Minibinder interface with the bacterial beta sliding clamp

The starting design is an 80-residue minibinder that lays its third helix, and the loop after it, against the bacterial beta sliding clamp. All structures and outcomes here come from computation, and no binding has been measured.

Target sequence: MKFSVDKGIFLKNLFYIVGIVDNRSSMLILSHVLIEAKDDKIFLTATDLESSIYTSFPAKIINEGSVCVPGKRFFDVIDKLPEDDAQYQTTENGQLEVFFNKGKTKIKTLPGDDFPQIPKPEDFVYRTIKSETLSNLINKTSYCVSNDEMRKNLTGVYFDMTNPGKIKAISTDGHRMSLIEEEFENSIIEAFILPKKATNEIKKFIKDSDVLNIGVGKSFFVCDNGQTSILSRLIDVKFPDYSQVVPNNFINSFKIQKNDLISALQRIGVVLSEKTKGAKIIINKNSLEIRSLSETGESVESVDTVGDNQNIEIGFNVKYLIEALNSFENNELNISINDEVSPACIYVDEKNKDKQLAIIMPMRV

Starting binder sequence: MSPYEKIVEMVKNKSSPEELREFLKDLSKDEVQFLLMRLFFAYGTAGEDNENYEYNPFGLEDEDTIEEFLKVMIEVVKER

Structure prediction before any mutation:
């Protein structure tokens, strides 16, 4: 195998796939990326057996062939190359030689034929989706996904297309929840849980096109932009029924400037310790007071509000509030808190509460 | 005893769906929805070893009974 390619193009495409590589796997081949040189292109593939990413790009192919390279090490080698074009050549000794203007590097390889066979999608009905739509669904929910593998059904983003013309994304870790609804005329009457790892990998290439092809099968999800494709195994555990969890009517809501609240919470967060994660929120007629007390210090902030508030004292995790607020693009938000034991419900306004909602459970402080 | 504290007691005692419906009968739709929301989040945190969070202050661990209660409460909300 012998080829030449621009450093910038090669590095960009390696970035799309290298996140799947697992150096800690008992299978050595899963730490490697498959490189194929054919049809005037380089094809890159990586897999962890749960998800696979494939990408291709034009290159000058001198001799066709294939090889597996250590993915993370090879990425670092390419990243450190001079800006000149490099030449790549396999040897009979199981190495890849990288030639650049003032030197060369040799990397140990595995045979290309040793790379695992990637499952081919079956029972797929492909639909187009705007990249912006899928990006919003993922970016506005991924922060709520659980890291607890004992709660496997909560370790991904639940996509719900059971309402024609719409797509919902829902995530929860049991302490907070995010719900997003977008218009999607090409919806397929399906619901599925996409693993957090798959959502993180999709983010890397989602902005490279305006439109994506998605496929939902029995056990797999495919997302393809025409150059880069991911095949991900779905989480096959049932997502909890959330259909009646959200109140139809919010009471005791107030308006607040998002950036004023985030700034106050960030300053409060500096005073928190490893033992103190929450702040006391005191809701007054025209203001919201935020207090923190820890062994490292005390902080008090006041933020102006508009609404019919009751005098309520309630605690929330500061990080959870900041993450929820940051998921909204709007500068003016509504927050509903009914009493000292109620969740905070964050939304834009009554017209848009079904389009984006964040829920944060209270905590003792 | 608050309504939520009563729900927690009923989960711990493995109360029947009929006993739960009888308790919910005199509550408003909004009251049932708020209990449902709290129990839903208690389901998401059931069996956590981390005692530093007060989101599930009664330490509910019986996932099967919680799921049954969630189903009943969803049905009650839909009926109203």
């Amino acid at each position: 195998m012998k080829f030449s390619v621009d450093k910038g193009i090669f590095l960009k495409n390696l970035f799309y796939i290298v996140g799947i590589v697992d150096n800690r796997s008992s299978m050595l081949i899963l730490s490697h990326v498959l490189i194929e040189a054919k049809d005037d292109k380089i094809f890159l593939t990586a897999t962890d057996l749960e998800s696979s990413i494939y990408t291709s790009f034009p290159a000058k192919i001198i001799n066709e062939g294939s090889v597996c390279v250590p993915g993370k090490r090879f990425f670092d080698v390419i990243d450190k190359l001079p800006e000149d074009d490099a030449q790549y050549q396999t040897t009979e000794n199981g190495q890849l030689e990288v030639f650049f203007n003032k030197g060369k590097t040799k990397i140990k390889t595995l045979p290309g034929d040793d790379f695992p066979q990637i499952p081919k999608p079956e029972d797929f009905v492909y639909r187009t989706i705007k990249s912006e739509t899928l990006s919003n669904l993922i970016n506005k929910t991924s922060y709520c996904v659980s890291n607890d593998e004992m709660r496997k059904n909560l370790t991904g983003v639940y996509f719900d297309m059971t309402n024609p013309g719409k797509i919902k994304a829902i995530s929860t870790d049991g302490h907070r929840m995010s719900l997003i609804e977008e218009e999607f005329e090409n919806s397929i009457i399906e619901a599925f849980i996409l693993p957090k790892k798959a959502t993180n990998e999709i983010k890397k290439f989602i902005k490279d096109s305006d439109v994506l092809n998605i496929g939902v099968g029995k056990s797999f999800f495919v997302c393809d932009n025409g150059q880069t494709s991911i095949l991900s195994r779905l989480i096959d555990v049932k997502f909890p029924d959330y259909s009646q969890v959200v109140p139809n009517n919010f009471i005791n809501s107030f308006k607040i400037q998002k950036n004023d609240l985030i700034s106050a919470l960030q300053r409060i967060g500096v005073v928190l310790s490893e033992k103190t994660k929450g702040a006391k929120i005191i809701i007054n007629k025209n203001s919201l007071e935020i207090r923190s007390l820890s062994e490292t210090g005390e902080s008090v902030e006041s933020v102006d509000t508009v609404g019919d508030n009751q005098n309520i004292e309630i605690g929330f995790n500061v990080k959870y509030l900041i993450e929820a607020l940051n998921s909204f693009e709007n500068n003016e938000l509504n927050i509903s808190i009914n009493d000292e034991v109620s969740p905070a419900c964050i939304y834009v306004d009554e017209k848009n509460k079904d389009k984006q909602l964040a829920i944060i459970m209270p905590m003792r402080v | 005893m608050s309504p939520y504290e009563k729900i927690v007691e009923m989960v711990k005692n493995k109360s029947s769906p009929e006993e739960l419906r009888e308790f919910l009968k005199d509550l408003s739709k909004d009251e049932v929805q708020f209990l449902l929301m709290r129990l839903f989040f208690a389901y998401g945190t059931a069996g956590e070893d981390n005692e530093n969070y007060e989101y599930n202050p009664f330490g509910l661990e019986d996932e099967d009974t919680i799921e049954e209660f969630l189903k009943v409460m969803i049905e009650v909300v839909k009926e109203r």

The binder's Met37, Phe40 and Phe41 rest on a largely nonpolar target surface that includes Met177, Pro240, Val245 and Ile359. The binder's loop reaches the target's His175 and C-terminal tail, and its Glu63 forms a salt bridge with target Arg151. Each mutant is built on, and compared with, the incumbent, the best design so far.

1. The mutant with phenylalanine 40 to leucine and tyrosine 55 to histidine is predicted to bind more avidly than the starting design. Phe40 lies against target Thr172, Met177, Pro240, Tyr242 and Val245, of which Leu40 keeps only Pro240. His55 gives up the tyrosine's packing on target His175 and Met361 and only grazes Arg364, while binder Glu54 loses its salt bridge to that arginine. These losses do not explain the gain. Both edits carry forward.

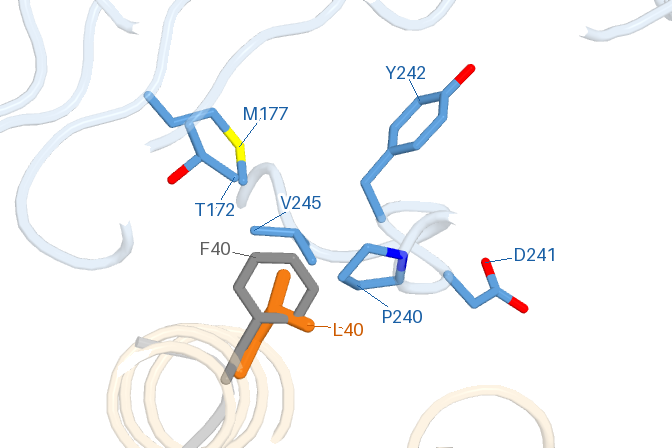
Phenylalanine 40 to leucine, with the old side chain gray, the new one orange, and target residues including Met177, Pro240 and Tyr242 blue. The close-ups each come from a single predicted structure, whose polar contacts are dashed; the discussion ignores those that don't recur across predictions.

2. Leucine 40 to phenylalanine and asparagine 52 to aspartate in the binder: predicted binding strengthens. The restored ring extends from target Pro240 to Met177, Asp241, Tyr242 and Val245, plausibly filling space that leucine leaves open. Asp52, like the asparagine, packs on target Met363 and makes a backbone-to-backbone hydrogen bond with Arg364. Binder Tyr43 also gains a hydrogen bond to target Asn153. This mutant becomes the incumbent.

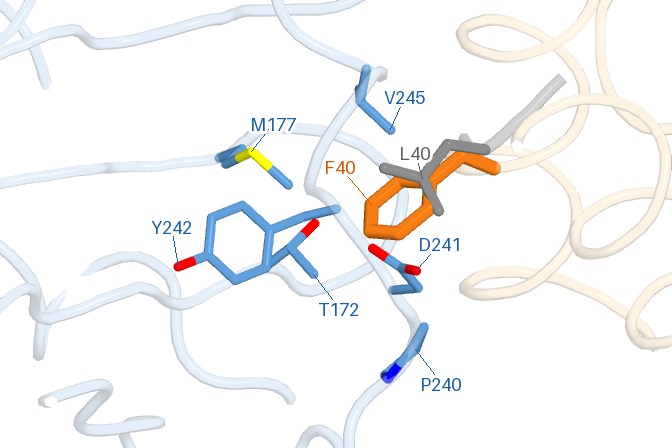
Leucine 40 to phenylalanine, with target Met177, Pro240, Asp241, Tyr242 and Val245.

3. Computed scoring of phenylalanine 34 to arginine, methionine 37 to phenylalanine and glycine 44 to leucine places the mutant above the incumbent. Phe37 keeps the methionine's contacts with target Val245 and Pro343 and adds Pro247, Cys345 and Ile359. Leu44 retains the backbone hydrogen bond to target Arg151 and puts a side chain against Leu154, Thr172, Gly174 and Pro240. Arg34 leaves target Ser342 and merely brushes Asn338, and binder Tyr43 loses its new hydrogen bond. Burying more nonpolar surface probably drives the gain, though no edit is tested alone. All three carry forward.

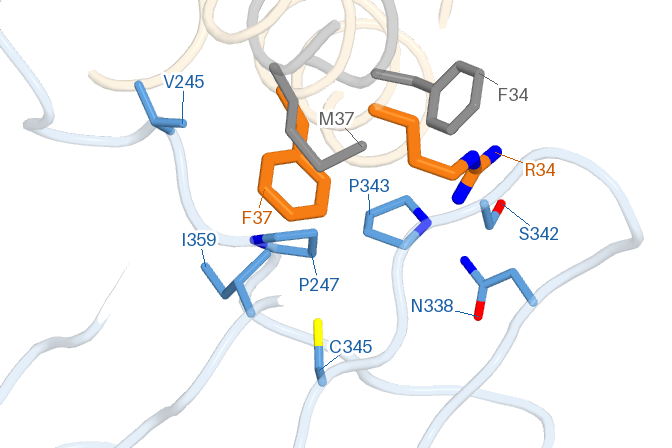
Methionine 37 to phenylalanine and phenylalanine 34 to arginine, with target Val245, Pro247, Asn338, Pro343 and Ile359.

4. Basically, glutamine 33 to serine with threonine 45 to proline pushes predicted binding sharply downward. Gln33 hydrogen-bonds to the target backbone at Gln244, Val246 and Asn248, whereas the short serine hardly reaches Val245. Position 45 trades target Gly174 and His175 for Arg151, and proline, lacking an amide hydrogen, may distort the helix. Binder Leu44 also loses some packing, and Glu63 its salt bridge. The incumbent stays.

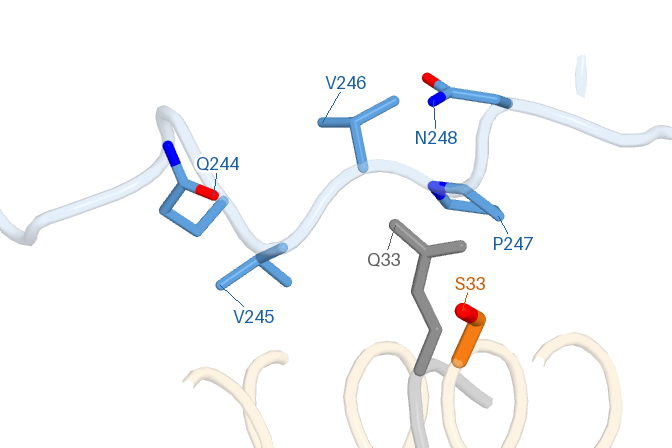
Glutamine 33 to serine, with the target stretch from Gln244 to Asn248.

5. The mutant with leucine 44 to phenylalanine and aspartate 52 to glutamate is expected to bind less avidly than the incumbent. Phe44 keeps most of the leucine's contacts but loses target Gly174, and Glu52 makes the same contacts as aspartate. Farther along the helix, binder Asp30 and Gln33 lose hydrogen bonds to target Asn249 and Asn248 respectively, so the larger ring may be nudging the helix out of place. Neither edit is kept.

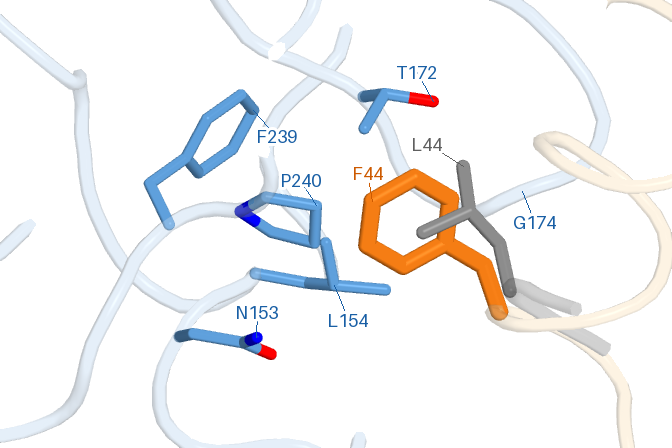
Leucine 44 to phenylalanine, with target Leu154, Thr172, Gly174 and Pro240.

6. Glutamate 48 to valine and tyrosine 53 to phenylalanine in the binder: modelled binding weakens. Glu48 packs on and hydrogen-bonds to target His175, while valine cannot make that bond and only skims Arg151. Phe53 stays on target His175, Pro362 and Met363 but loses Met361. Either loss could loosen the loop's hold, and the incumbent stands.

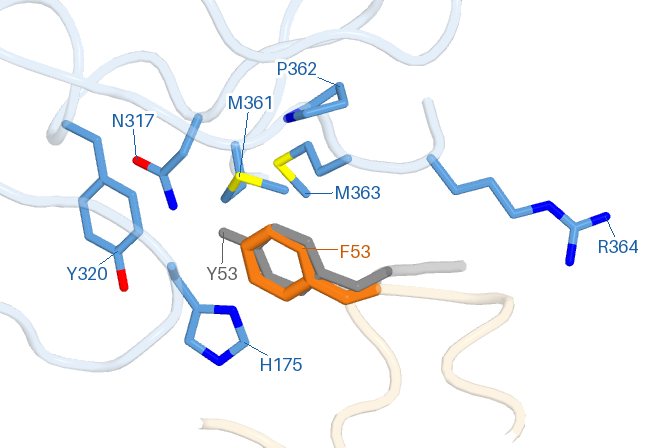
Tyrosine 53 to phenylalanine, with target His175, Met361, Pro362 and Met363.

7. Computed scoring of aspartate 30 to serine and leucine 44 to asparagine places the mutant below the incumbent. Ser30 loses the hydrogen bond to target Asn249 and finds no lasting partner. Asn44 keeps the backbone bond to target Arg151 and the contact with Leu154, but lets go of Thr172, Gly174 and Pro240. Although close to leucine in size, its polar amide probably suits this greasy patch less well. Both edits are dropped.

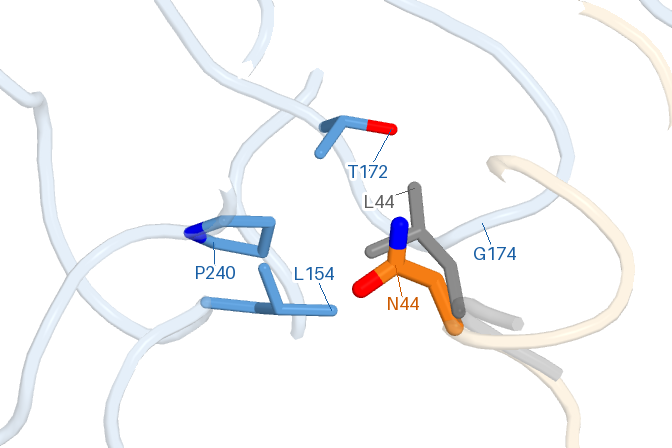
Leucine 44 to asparagine, with target Leu154, Thr172, Gly174 and Pro240.

8. Basically, leucine 44 to alanine with aspartate 52 to lysine pushes predicted binding downward. Ala44 preserves the backbone bond to target Arg151 but none of the leucine's packing. Lys52 keeps the aspartate's contacts despite the reversed charge. Other contacts shift both ways, with binder Phe37, for example, exchanging target Cys345 for Met361. The space vacated at position 44 is the likelier cost, and the incumbent remains.

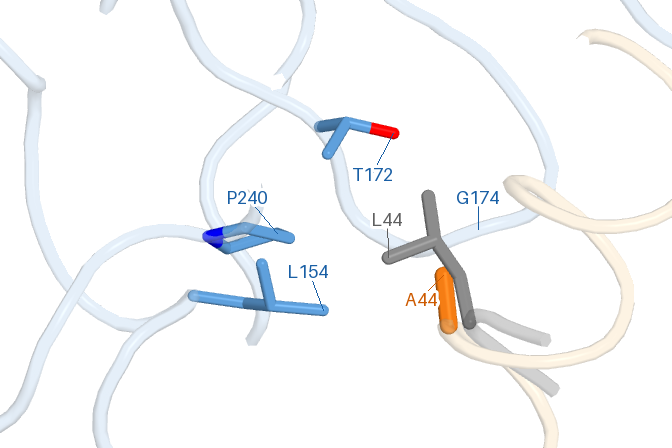
Leucine 44 to alanine, with target Leu154, Thr172, Gly174 and Pro240.

9. The mutant with phenylalanine 41 to histidine, tyrosine 43 to aspartate and asparagine 50 to glutamine is predicted to bind far less avidly than the incumbent. His41 gains a hydrogen bond to the backbone of target Gly174 but loses Met177 and Ile359. Asp43 abandons target Pro240, while Gln50, like the asparagine, only grazes His175. Binder Gln33 also loses its bonds to target Gln244 and Val246, gaining one to Val245. The new polar contacts seem a poor exchange for aromatic packing, and no edit is kept.

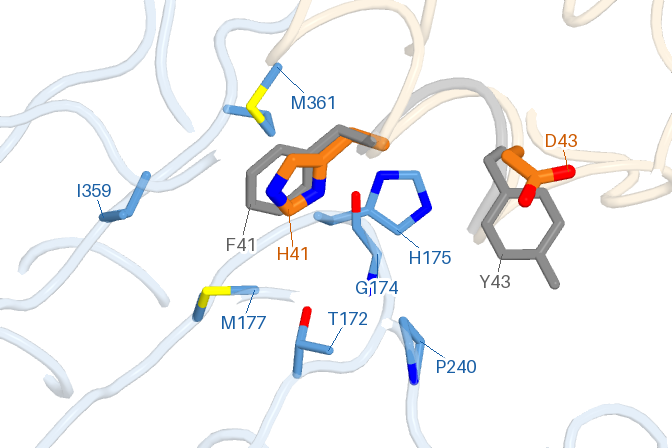
Phenylalanine 41 to histidine and tyrosine 43 to aspartate, with target Gly174, Met177, Pro240, Ile359 and Met361.

10. Phenylalanine 37 to leucine, phenylalanine 40 to methionine and alanine 46 to methionine in the binder: predicted binding weakens. Leu37 holds only target Val245 and Pro343, and Met40 only Val245. Met46 makes the same backbone bond to target Arg151 as alanine, though binder Glu63 loses its salt bridge there. Both replacements for phenylalanine are hydrophobic, which suggests that size and shape matter as well. The incumbent is unchanged.

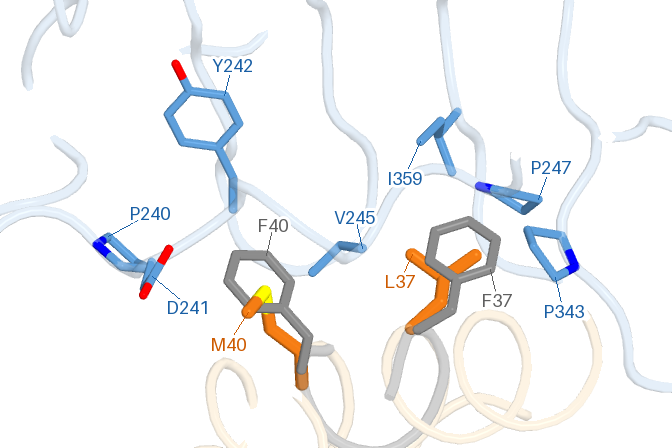
Phenylalanine 37 to leucine and phenylalanine 40 to methionine, with target Pro240, Tyr242, Val245, Pro247 and Pro343.

11. Computed scoring of phenylalanine 37 to tyrosine, phenylalanine 40 to tyrosine and tyrosine 43 to aspartate places the mutant far below the incumbent. Tyr37 loses target Val245, Cys345 and Ile359, Tyr40 swaps Tyr242 for Asp241, and Asp43 again leaves Pro240. Binder Gln33 loses its bonds to target Gln244 and Val246, although binder Arg34 gains a salt bridge with target Asp339. The added hydroxyls may be hard to bury, but both mutants carrying Asp43 fall steeply, so it may share the blame. The edits are discarded.

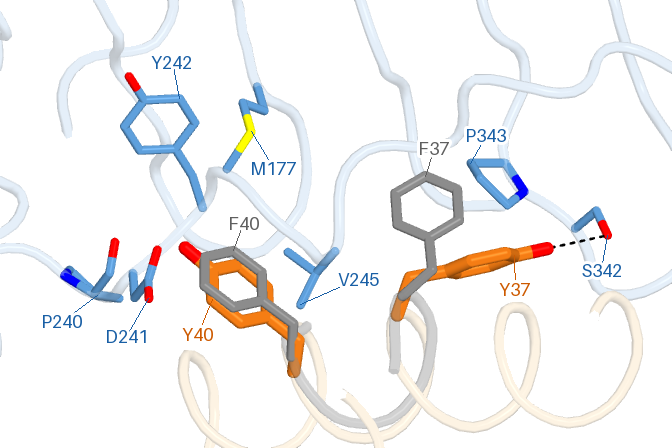
Phenylalanine 40 to tyrosine and phenylalanine 37 to tyrosine, with target Met177, Pro240, Asp241, Val245 and Pro343.

12. Basically, the combination of leucine 36 to phenylalanine, phenylalanine 40 to threonine and glutamate 48 to glutamine pushes modelled binding downward. Phe36 keeps target Gln244 but loses Val245, and Gln48 hydrogen-bonds to target Asp148 in place of His175. Thr40 makes no stable contact and is probably too small to cover the ring's site. Binder Phe37 also slips off target Pro247 and Cys345. The incumbent holds.

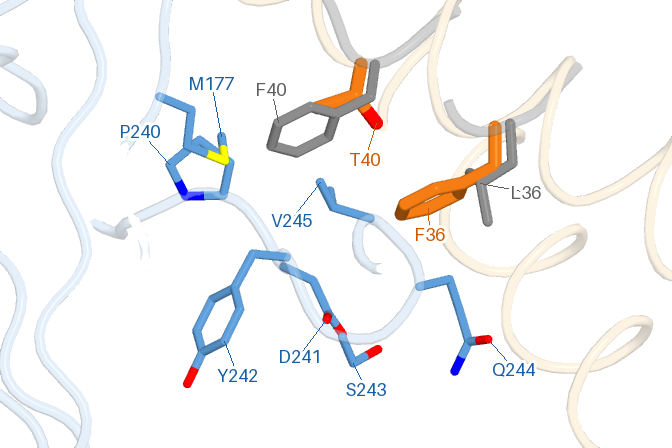
Leucine 36 to phenylalanine and phenylalanine 40 to threonine, with target Met177, Pro240, Tyr242, Gln244 and Val245.

13. The mutant with leucine 36 to methionine and phenylalanine 37 to tyrosine is expected to bind less avidly than the incumbent. Met36 keeps target Val245 but loses Gln244, and Tyr37 gives up Val245 and Cys345 while picking up Met361. As in the earlier Tyr37 mutant, binder Gln33 loses its bonds to target Gln244 and Val246, hinting that the hydroxyl shifts how the helix sits. Neither edit is kept.

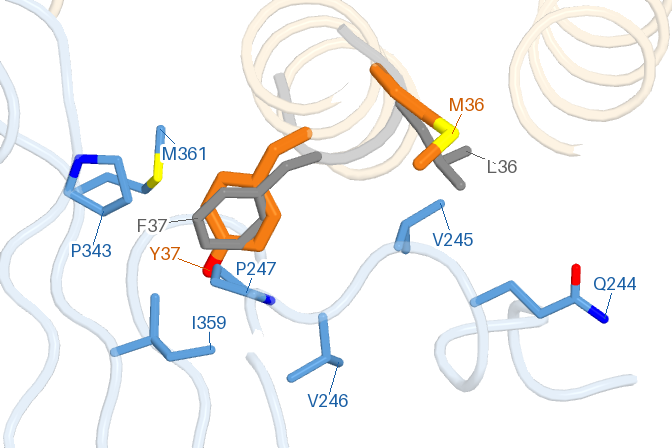
Phenylalanine 37 to tyrosine and leucine 36 to methionine, with target Gln244, Val245, Pro247, Ile359 and Met361.

The best design overall is mutant 3, which has a confidently modelled interface and is predicted to bind far better than the start. It carries Arg34, Phe37, Leu44, Asp52 and His55, with Phe40 restored.

Final binder sequence: MSPYEKIVEMVKNKSSPEELREFLKDLSKDEVQRLLFRLFFAYLTAGEDNEDYEHNPFGLEDEDTIEEFLKVMIEVVKER

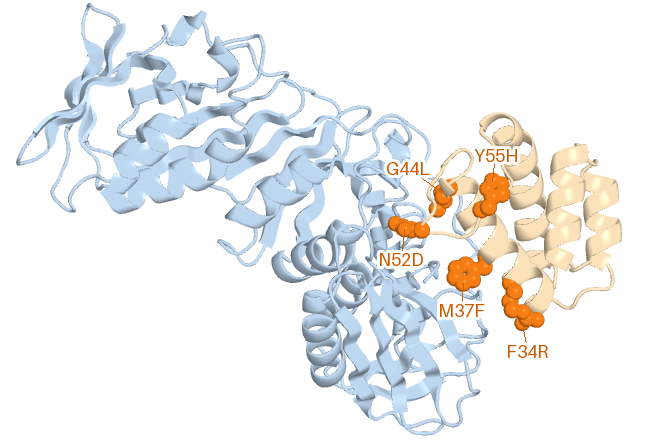
The whole final complex, with the target pale blue, the binder pale orange and side chains that differ from the start as orange spheres.

Every mutant combines edits, so preferences at single positions remain inferences. The predictions favor a hydrophobic face on the binder's third helix: Phe37 against target Pro247, Pro343 and Ile359, Phe40 against Met177, Pro240 and Tyr242, and Phe41 against Met177 and Met361. They favor a medium-sized aliphatic residue, leucine, at binder position 44 beside target Leu154 and Thr172, with binder Leu36 and Tyr43 flanking the core.

Around that core, the predictions favor a long amide at binder position 33 to reach the target backbone from Gln244 to Asn248, and binder Glu48 and Tyr53 against target His175. Binder positions 46 and 52 hydrogen-bond through their backbones with every side chain tried. The predictions argue against shrinking the core rings or making them more polar, against a tiny, polar or aromatic side chain at position 44, and probably against aspartate at 43 and proline at 45.